The surface this binder covers combines a helical stretch, neighboring strands and several loops, offering a mix of nonpolar side chains and polar groups. It belongs to an Actinomycetes protein, the Activator of Hsp90 ATPase homologue 1/2-like C-terminal domain-containing protein.

Target sequence, possibly a single domain: MTENQDGAVGQTHGTPPEAVPDGVRHDTFTVALRLSVSPAEVFRAFADSDLRRRWFKLPGSGATYEHDFRVGGGETAYSTFTTLDTPPQRLKYWSRYIDIAPDARIVYVYESHVDDMLRWTSLATVELRAEPGGTELAWTEQVAFVAPTGDGSDDLRHVRGGTRLRLNGLVAALASPGTPRRITSHT

Starting design, a 66-residue minibinder with two helices: NKYIEEQGQGLIDYAEHRIKQFVKYIVKNGNPDPEKVKKAAKDLSDYLTEQLDNFLVSAEDQLKLS

A model of the two together, with the target as the first chain:
Amino acid sequence: MTENQDGAVGQTHGTPPEAVPDGVRHDTFTVALRLSVSPAEVFRAFADSDLRRRWFKLPGSGATYEHDFRVGGGETAYSTFTTLDTPPQRLKYWSRYIDIAPDARIVYVYESHVDDMLRWTSLATVELRAEPGGTELAWTEQVAFVAPTGDGSDDLRHVRGGTRLRLNGLVAALASPGTPRRITSHT
Amino acid sequence: NKYIEEQGQGLIDYAEHRIKQFVKYIVKNGNPDPEKVKKAAKDLSDYLTEQLDNFLVSAEDQLKLS
Repeated sequence: MTENQDGAVGQTHGTPPEAVPDGVRHDTFTVALRLSVSPAEVFRAFADSDLRRRWFKLPGSGATYEHDFRVGGGETAYSTFTTLDTPPQRLKYWSRYIDIAPDARIVYVYESHVDDMLRWTSLATVELRAEPGGTELAWTEQVAFVAPTGDGSDDLRHVRGGTRLRLNGLVAALASPGTPRRITSHT
Repeated sequence: NKYIEEQGQGLIDYAEHRIKQFVKYIVKNGNPDPEKVKKAAKDLSDYLTEQLDNFLVSAEDQLKLS
């Protein structure tokens, strides 16, 4: 209750710029990507649950994924990250679609939980624009980091980096839409 | 090529985060169980290998657009 007077007012007496020590951190980022397929084919990678599963997965084992692609529908994904020496960690992701303009735009909110603790939530906006040779995709997220990792200074870079990697997976899924992608290297 | 640089930076950012977490865990725990370290290293290696493959597929696709 006391943070709104001390943390919200911009004190800077040798203190780091973060003025709200117990508050929720917020950030916004955009990742842009050019794709060699049409907006309709890119859109299908979100709308077709089999394609979506190929590039969006939780780590761990026992993974489940349910998808209802419509406004007011959403995604629910669970997995268990199990090691031999530690208790399993339960991962949960769920989302709700806010706005869908076929072949052009998808807006949704999602939550990421570990062991029943919400770590962050995000408003994600995916925009598709036809251009010569394919599609430009713009992925914008507005994120609230509810439970920061450490001091929270790396949380944005972690989420943004994960989004970039997931979008590389999207490209791979679109390159081989009828063939399951390999998940391990050869030896 | 600006696309390859940006997507490669995404891999670098994520790998840096995961490697820093791995190193911090080892240092903080002093003498971690060797089998736990081996498993964590294998899991990290497998994940980063998949992400590198995704990046290389993406880079190849971008070269076709050029």

All structures and effects on binding here are a prediction model's presumably sensible estimates, not measurements. Each trial modifies the best design so far, called the template, and is compared with it.

Problem 1. How does Q51W, in the binder's second helix, fare?

Solution. It scores below the template and is dropped. Q51 rests against target L165, whereas the tryptophan variant cannot be placed reliably. The large ring may not fit here.

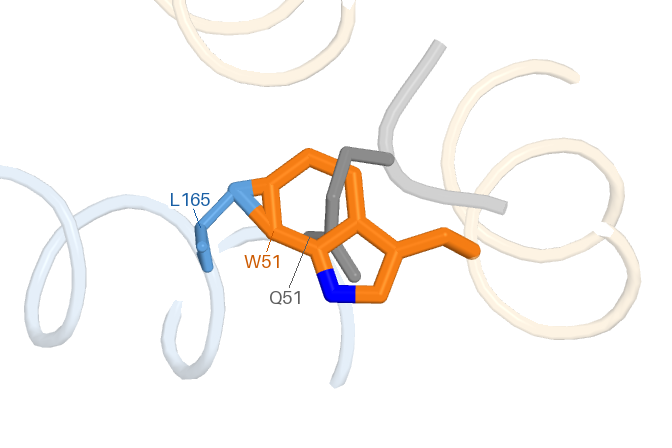
Q51W beside target L165, with the old side chain gray, the new one orange and the target blue. These views use one predicted model apiece and draw its polar contacts as dashes; the text goes by what most predictions agree on, which may be fewer bonds.

Problem 2. What follows from Y14P in the first helix with F55I in the second?

Solution. The pair scores level with the template, which stays. Proline retains the tyrosine's contact with target L165, and position 55 only grazes target N168 either way. The binder shifts, its D13 gaining a salt bridge to target R157 while its Y3 leaves target L33, so gains may offset losses.

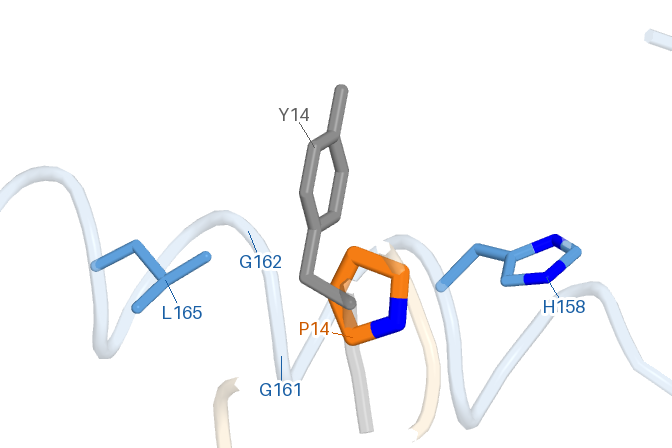
Y14P with target H158, G161, G162 and L165.

Problem 3. What does K39N do in the second helix?

Solution. It is computed to be neutral and is not kept. The pose moves, but lysine and asparagine alike merely brush target T82.

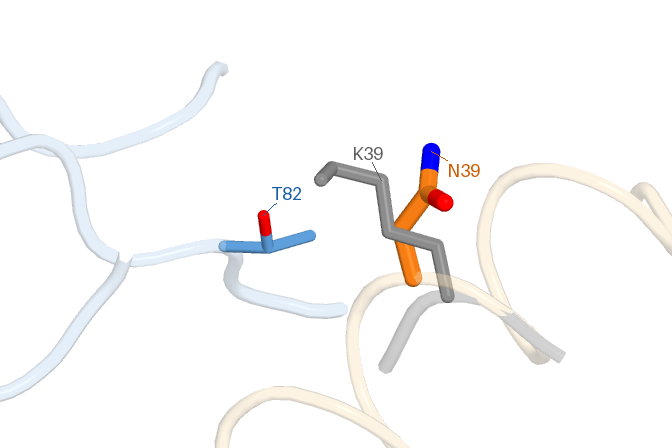
K39N near target T82, with the old binder laid onto the new pose.

Problem 4. How do K39R and D61Y, both in the second helix, compare?

Solution. Together they score above the template and are carried forward. R39 settles against target T82. D61 hydrogen-bonds to target S36 and touches V171; Y61 preserves these interactions, bonds to the S36 backbone too, and spreads over target L35 and A175. An aromatic ring plausibly suits this largely nonpolar patch, though the trial does not separate the changes. In the shifted pose, binder D43 also bonds to target T82.

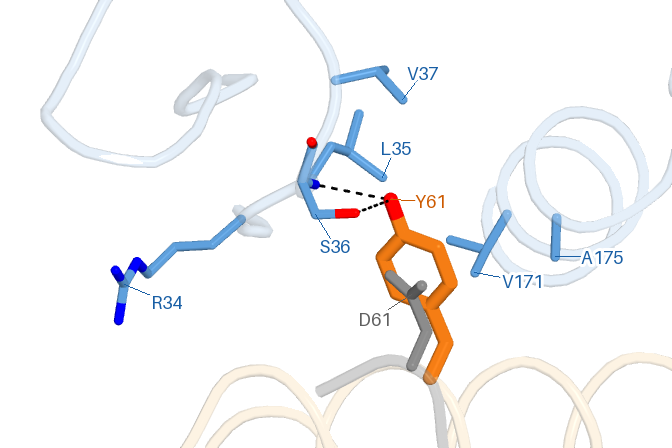
D61Y among target L35, S36, V171 and A175.

Problem 5. What about Y3F in the first helix with V57A in the second?

Solution. The score is about the same, and neither is kept. Y3 lies against target L33, while F3 only skims target N168. Alanine still reaches target A172, as valine does.

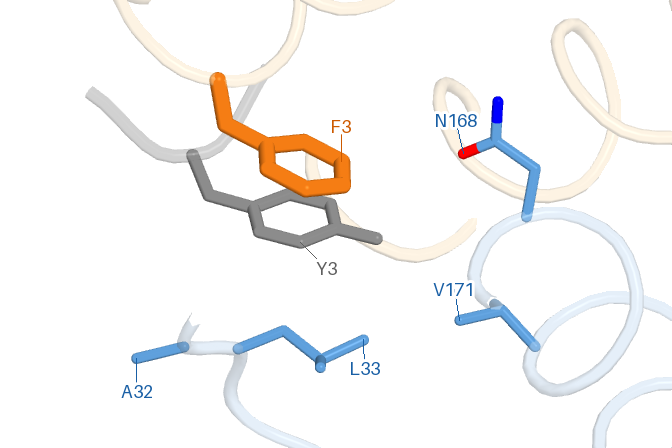
Y3F with target A32, L33, N168 and V171.

Problem 6. Where does V27I, in the first helix, rank?

Solution. It roughly ties with the template, which stands. Neither side chain makes lasting contact with the target.

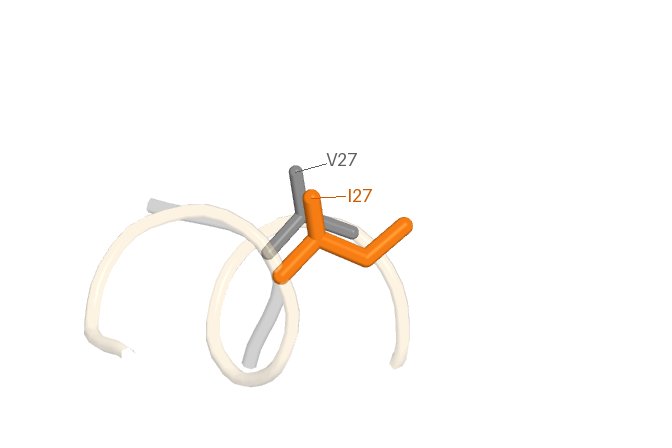
V27I, with the old binder laid onto the new pose and no target residue close enough to draw.

Problem 7. What is the effect of Q21M in the same helix?

Solution. It is computed to be neutral and is set aside. Like glutamine, the more hydrophobic methionine finds no steady partner on the target.

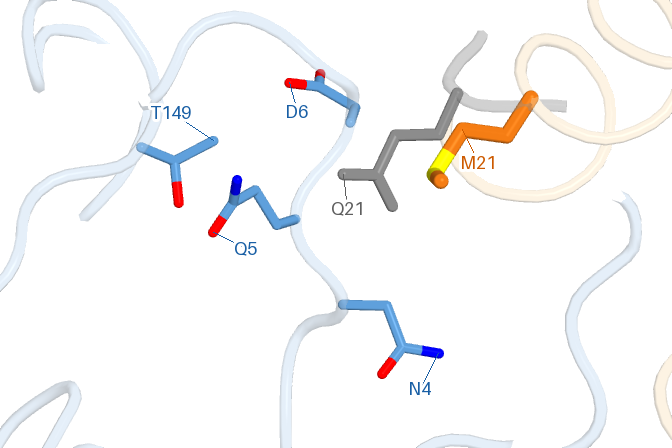
Q21M with target N4, Q5, D6 and T149.

Problem 8. How does Y61E, in the second helix, score?

Solution. It comes out about even, so Y61 stays. Glutamate touches target V171 and A175 but gives up L35 and the hydrogen bonds to S36. The binder shifts, and a new backbone hydrogen bond from its L65 to target R34 may partly compensate.

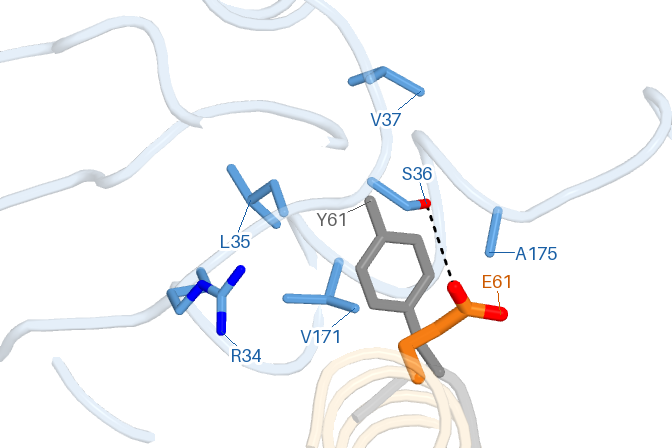
Y61E among target R34, L35, S36, V171 and A175.

Problem 9. What happens with D43A in the second helix?

Solution. The score hardly moves, and the template is unchanged. Alanine loses the aspartate's hydrogen bonds to target T82. These may add little, since polar groups must shed water to pair up.

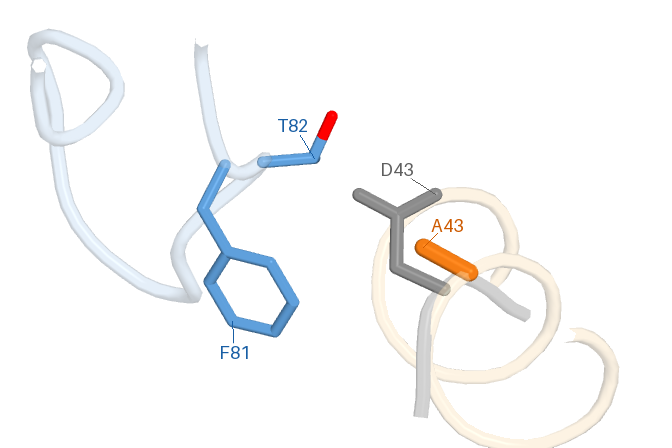
D43A beside target F81 and T82.

Problem 10. How does H17F, in the first helix, compare?

Solution. It is computed to be favorable and joins the template. Histidine packs against target H158; phenylalanine, in an adjusted pose, also reaches target T149. The larger, less polar ring probably covers this surface better.

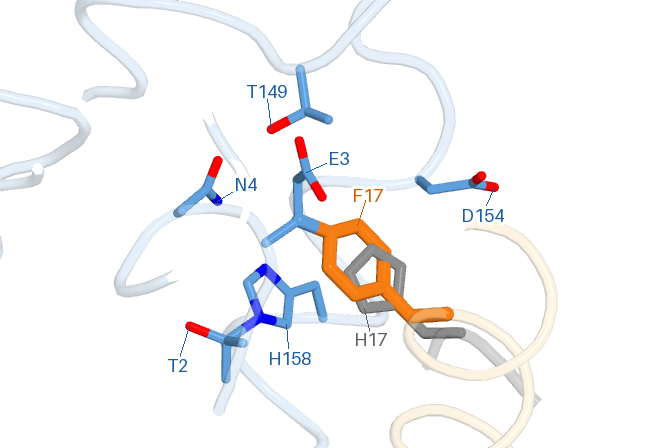
H17F with target T149, D154 and H158.

Problem 11. What does A40L do in the second helix?

Solution. It scores far below the template and is discarded. Alanine sits against target L84, and leucine leaves the binder without a trustworthy predicted placement. A close approach to this loop may require a small side chain.

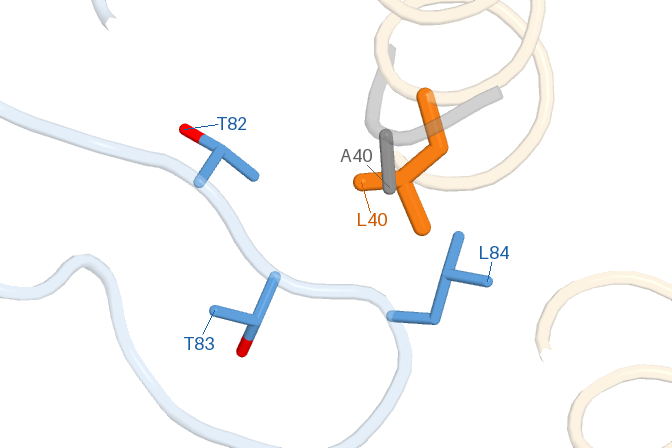
A40L beside target T82, T83 and L84.

Problem 12. How does E6R, a charge reversal in the first helix, fare?

Solution. It is computed to be neutral and is not adopted. A salt bridge with target R164 gives way to simple packing against it, suggesting that the charge pair is dispensable.

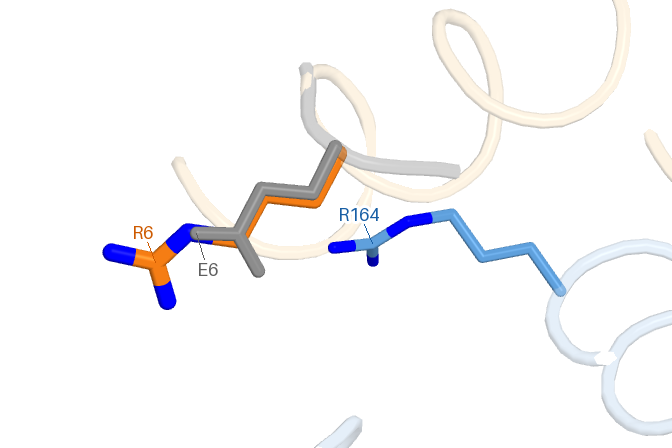
E6R beside target R164.

Problem 13. What comes of K36F with Q51M, both in the second helix?

Solution. They score alongside the template, which remains. K36 touches target L84 and bonds to its backbone; F36 instead lies along the target loop from T82 to T86, without evident net benefit. M51 maintains glutamine's contact with target L165, consistent with a flexible chain fitting where tryptophan may not.

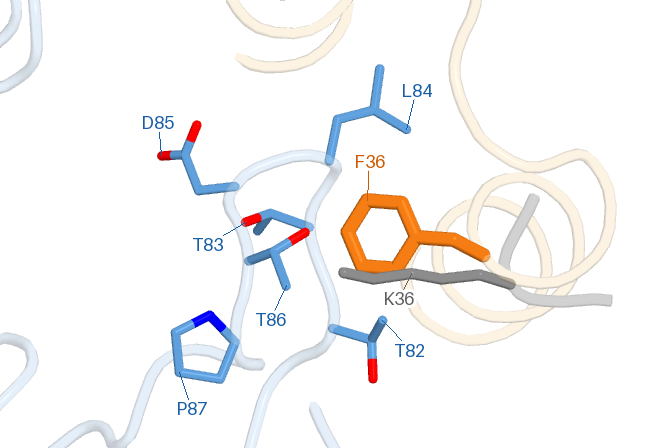
K36F along target T82 through P87.

Problem 14. What is the result of R39K, restoring the second helix's original lysine?

Solution. It scores above the template and is kept. Both residues lean on target T82, so local contacts do not explain the result. Elsewhere, binder Y3 gains target A32 and R34, while binder E6 trades its salt bridge with target R164 for a backbone hydrogen bond.

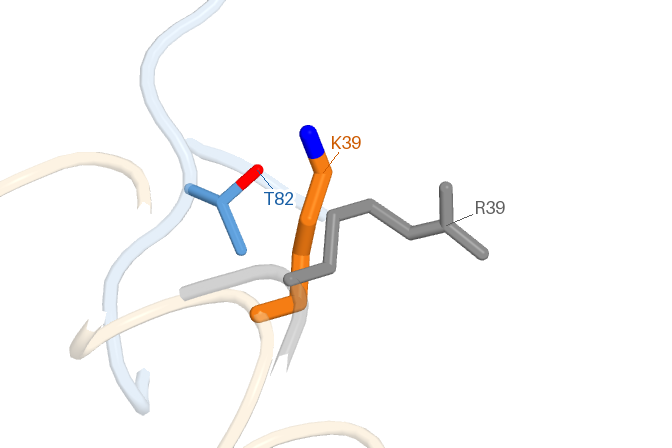
R39K beside target T82.

Problem 15. Where does Y25E, in the first helix, rank?

Solution. It is computed to be strongly favorable and is carried forward. Like tyrosine, glutamate touches target L84 and bonds to its backbone, but it also brings a like charge near target D85. These contacts leave the large gain unexplained. Distant adjustments may contribute: binder E6 regains its salt bridge and Q7 a hydrogen bond with target R164, and binder Y14 meets target G161.

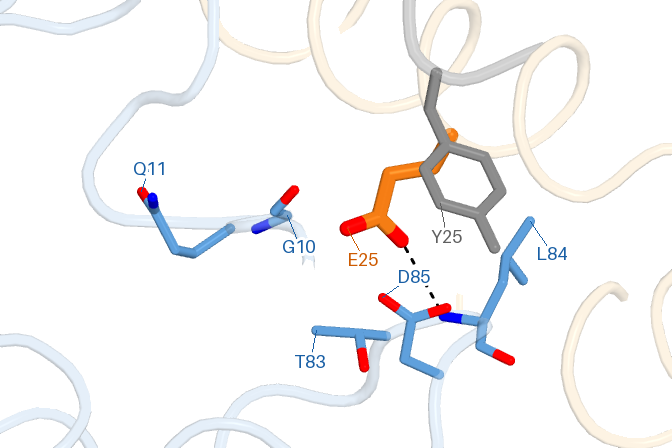
Y25E with target T83, L84 and D85.

Problem 16. How do D43A and S58M perform together in the second helix?

Solution. They score above the template, and both are retained. Position 43 exchanges a hydrogen bond to target T82 for packing against F81. Position 58 loses its hydrogen bond to target N168 but still contacts N168 and V171, now with a longer, nonpolar chain. D43A alone is neutral in trial 9, which hints that methionine helps, although that template differs.

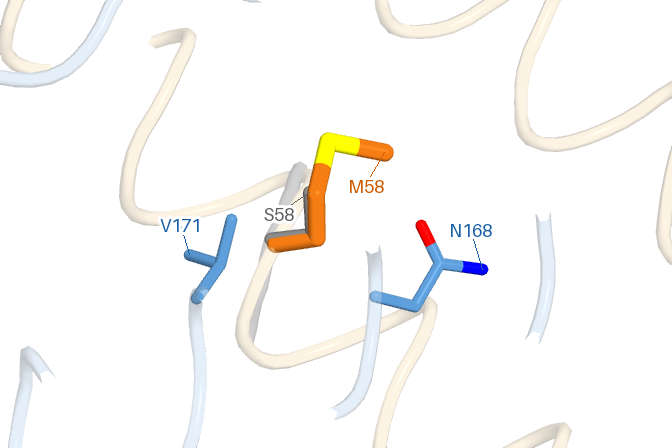
S58M beside target N168 and V171.

Problem 17. What follows from F17H in the first helix with Y61N in the second?

Solution. The pair is computed to be strongly unfavorable and is dropped. Histidine holds target H158 but loses T149 and D154, and binder K20 loses its salt bridge to target D154. Asparagine bonds to target S36 and the R34 backbone and still touches V171, but no longer covers L35 or A175. Reduced packing is a likely cause, though each change's share is unknown.

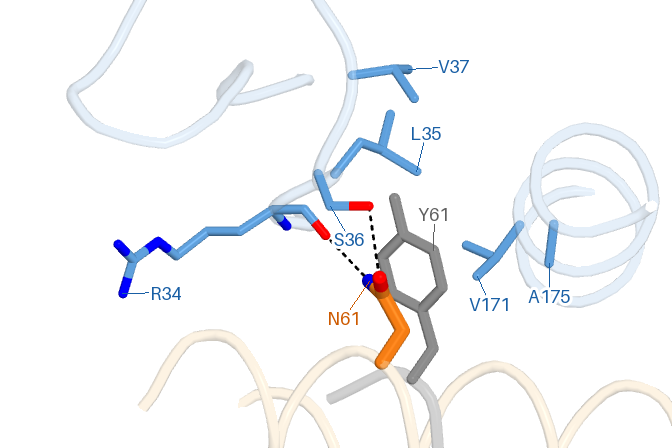
Y61N among target R34, L35, S36, V171 and A175.

The best design overall comes from trial 16. It carries H17F, Y25E, D43A, S58M and D61Y and scores far above the start.

Final sequence: NKYIEEQGQGLIDYAEFRIKQFVKEIVKNGNPDPEKVKKAAKALSDYLTEQLDNFLVMAEYQLKLS

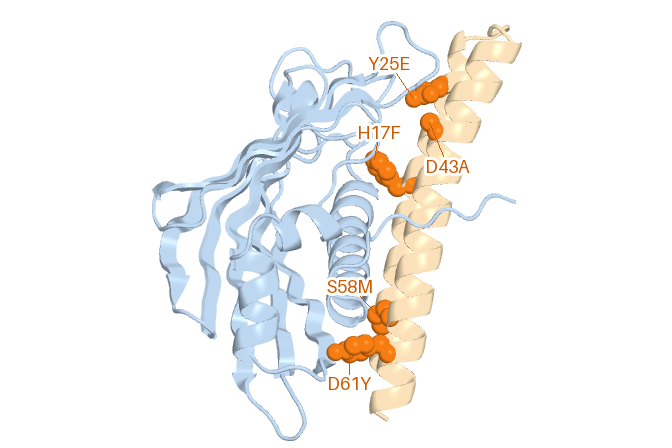
The final complex, with the target pale blue, the binder pale orange and side chains that differ from the start as orange spheres.

The predictions favor a binder that lines the target's helical stretch, with binder L11, Y14 and Q51 around target L165 and binder Q7 hydrogen-bonded to target R164 and N168. On one side they favor phenylalanine at binder position 17, against target T149 and H158. On the other, the best design places methionine at 58 and tyrosine at 61 over target V171, though glutamate at 61 scores similarly. Facing the target's F81 to L84 segment, they favor glutamate over tyrosine at binder position 25, lysine over arginine at 39, and alanine at 40, with alanine at 43 when paired with M58.

They disfavor bulk such as leucine at 40 or tryptophan at 51, and smaller polar residues at 17 and 61 together. Individual polar contacts from binder positions 6 and 43 appear expendable.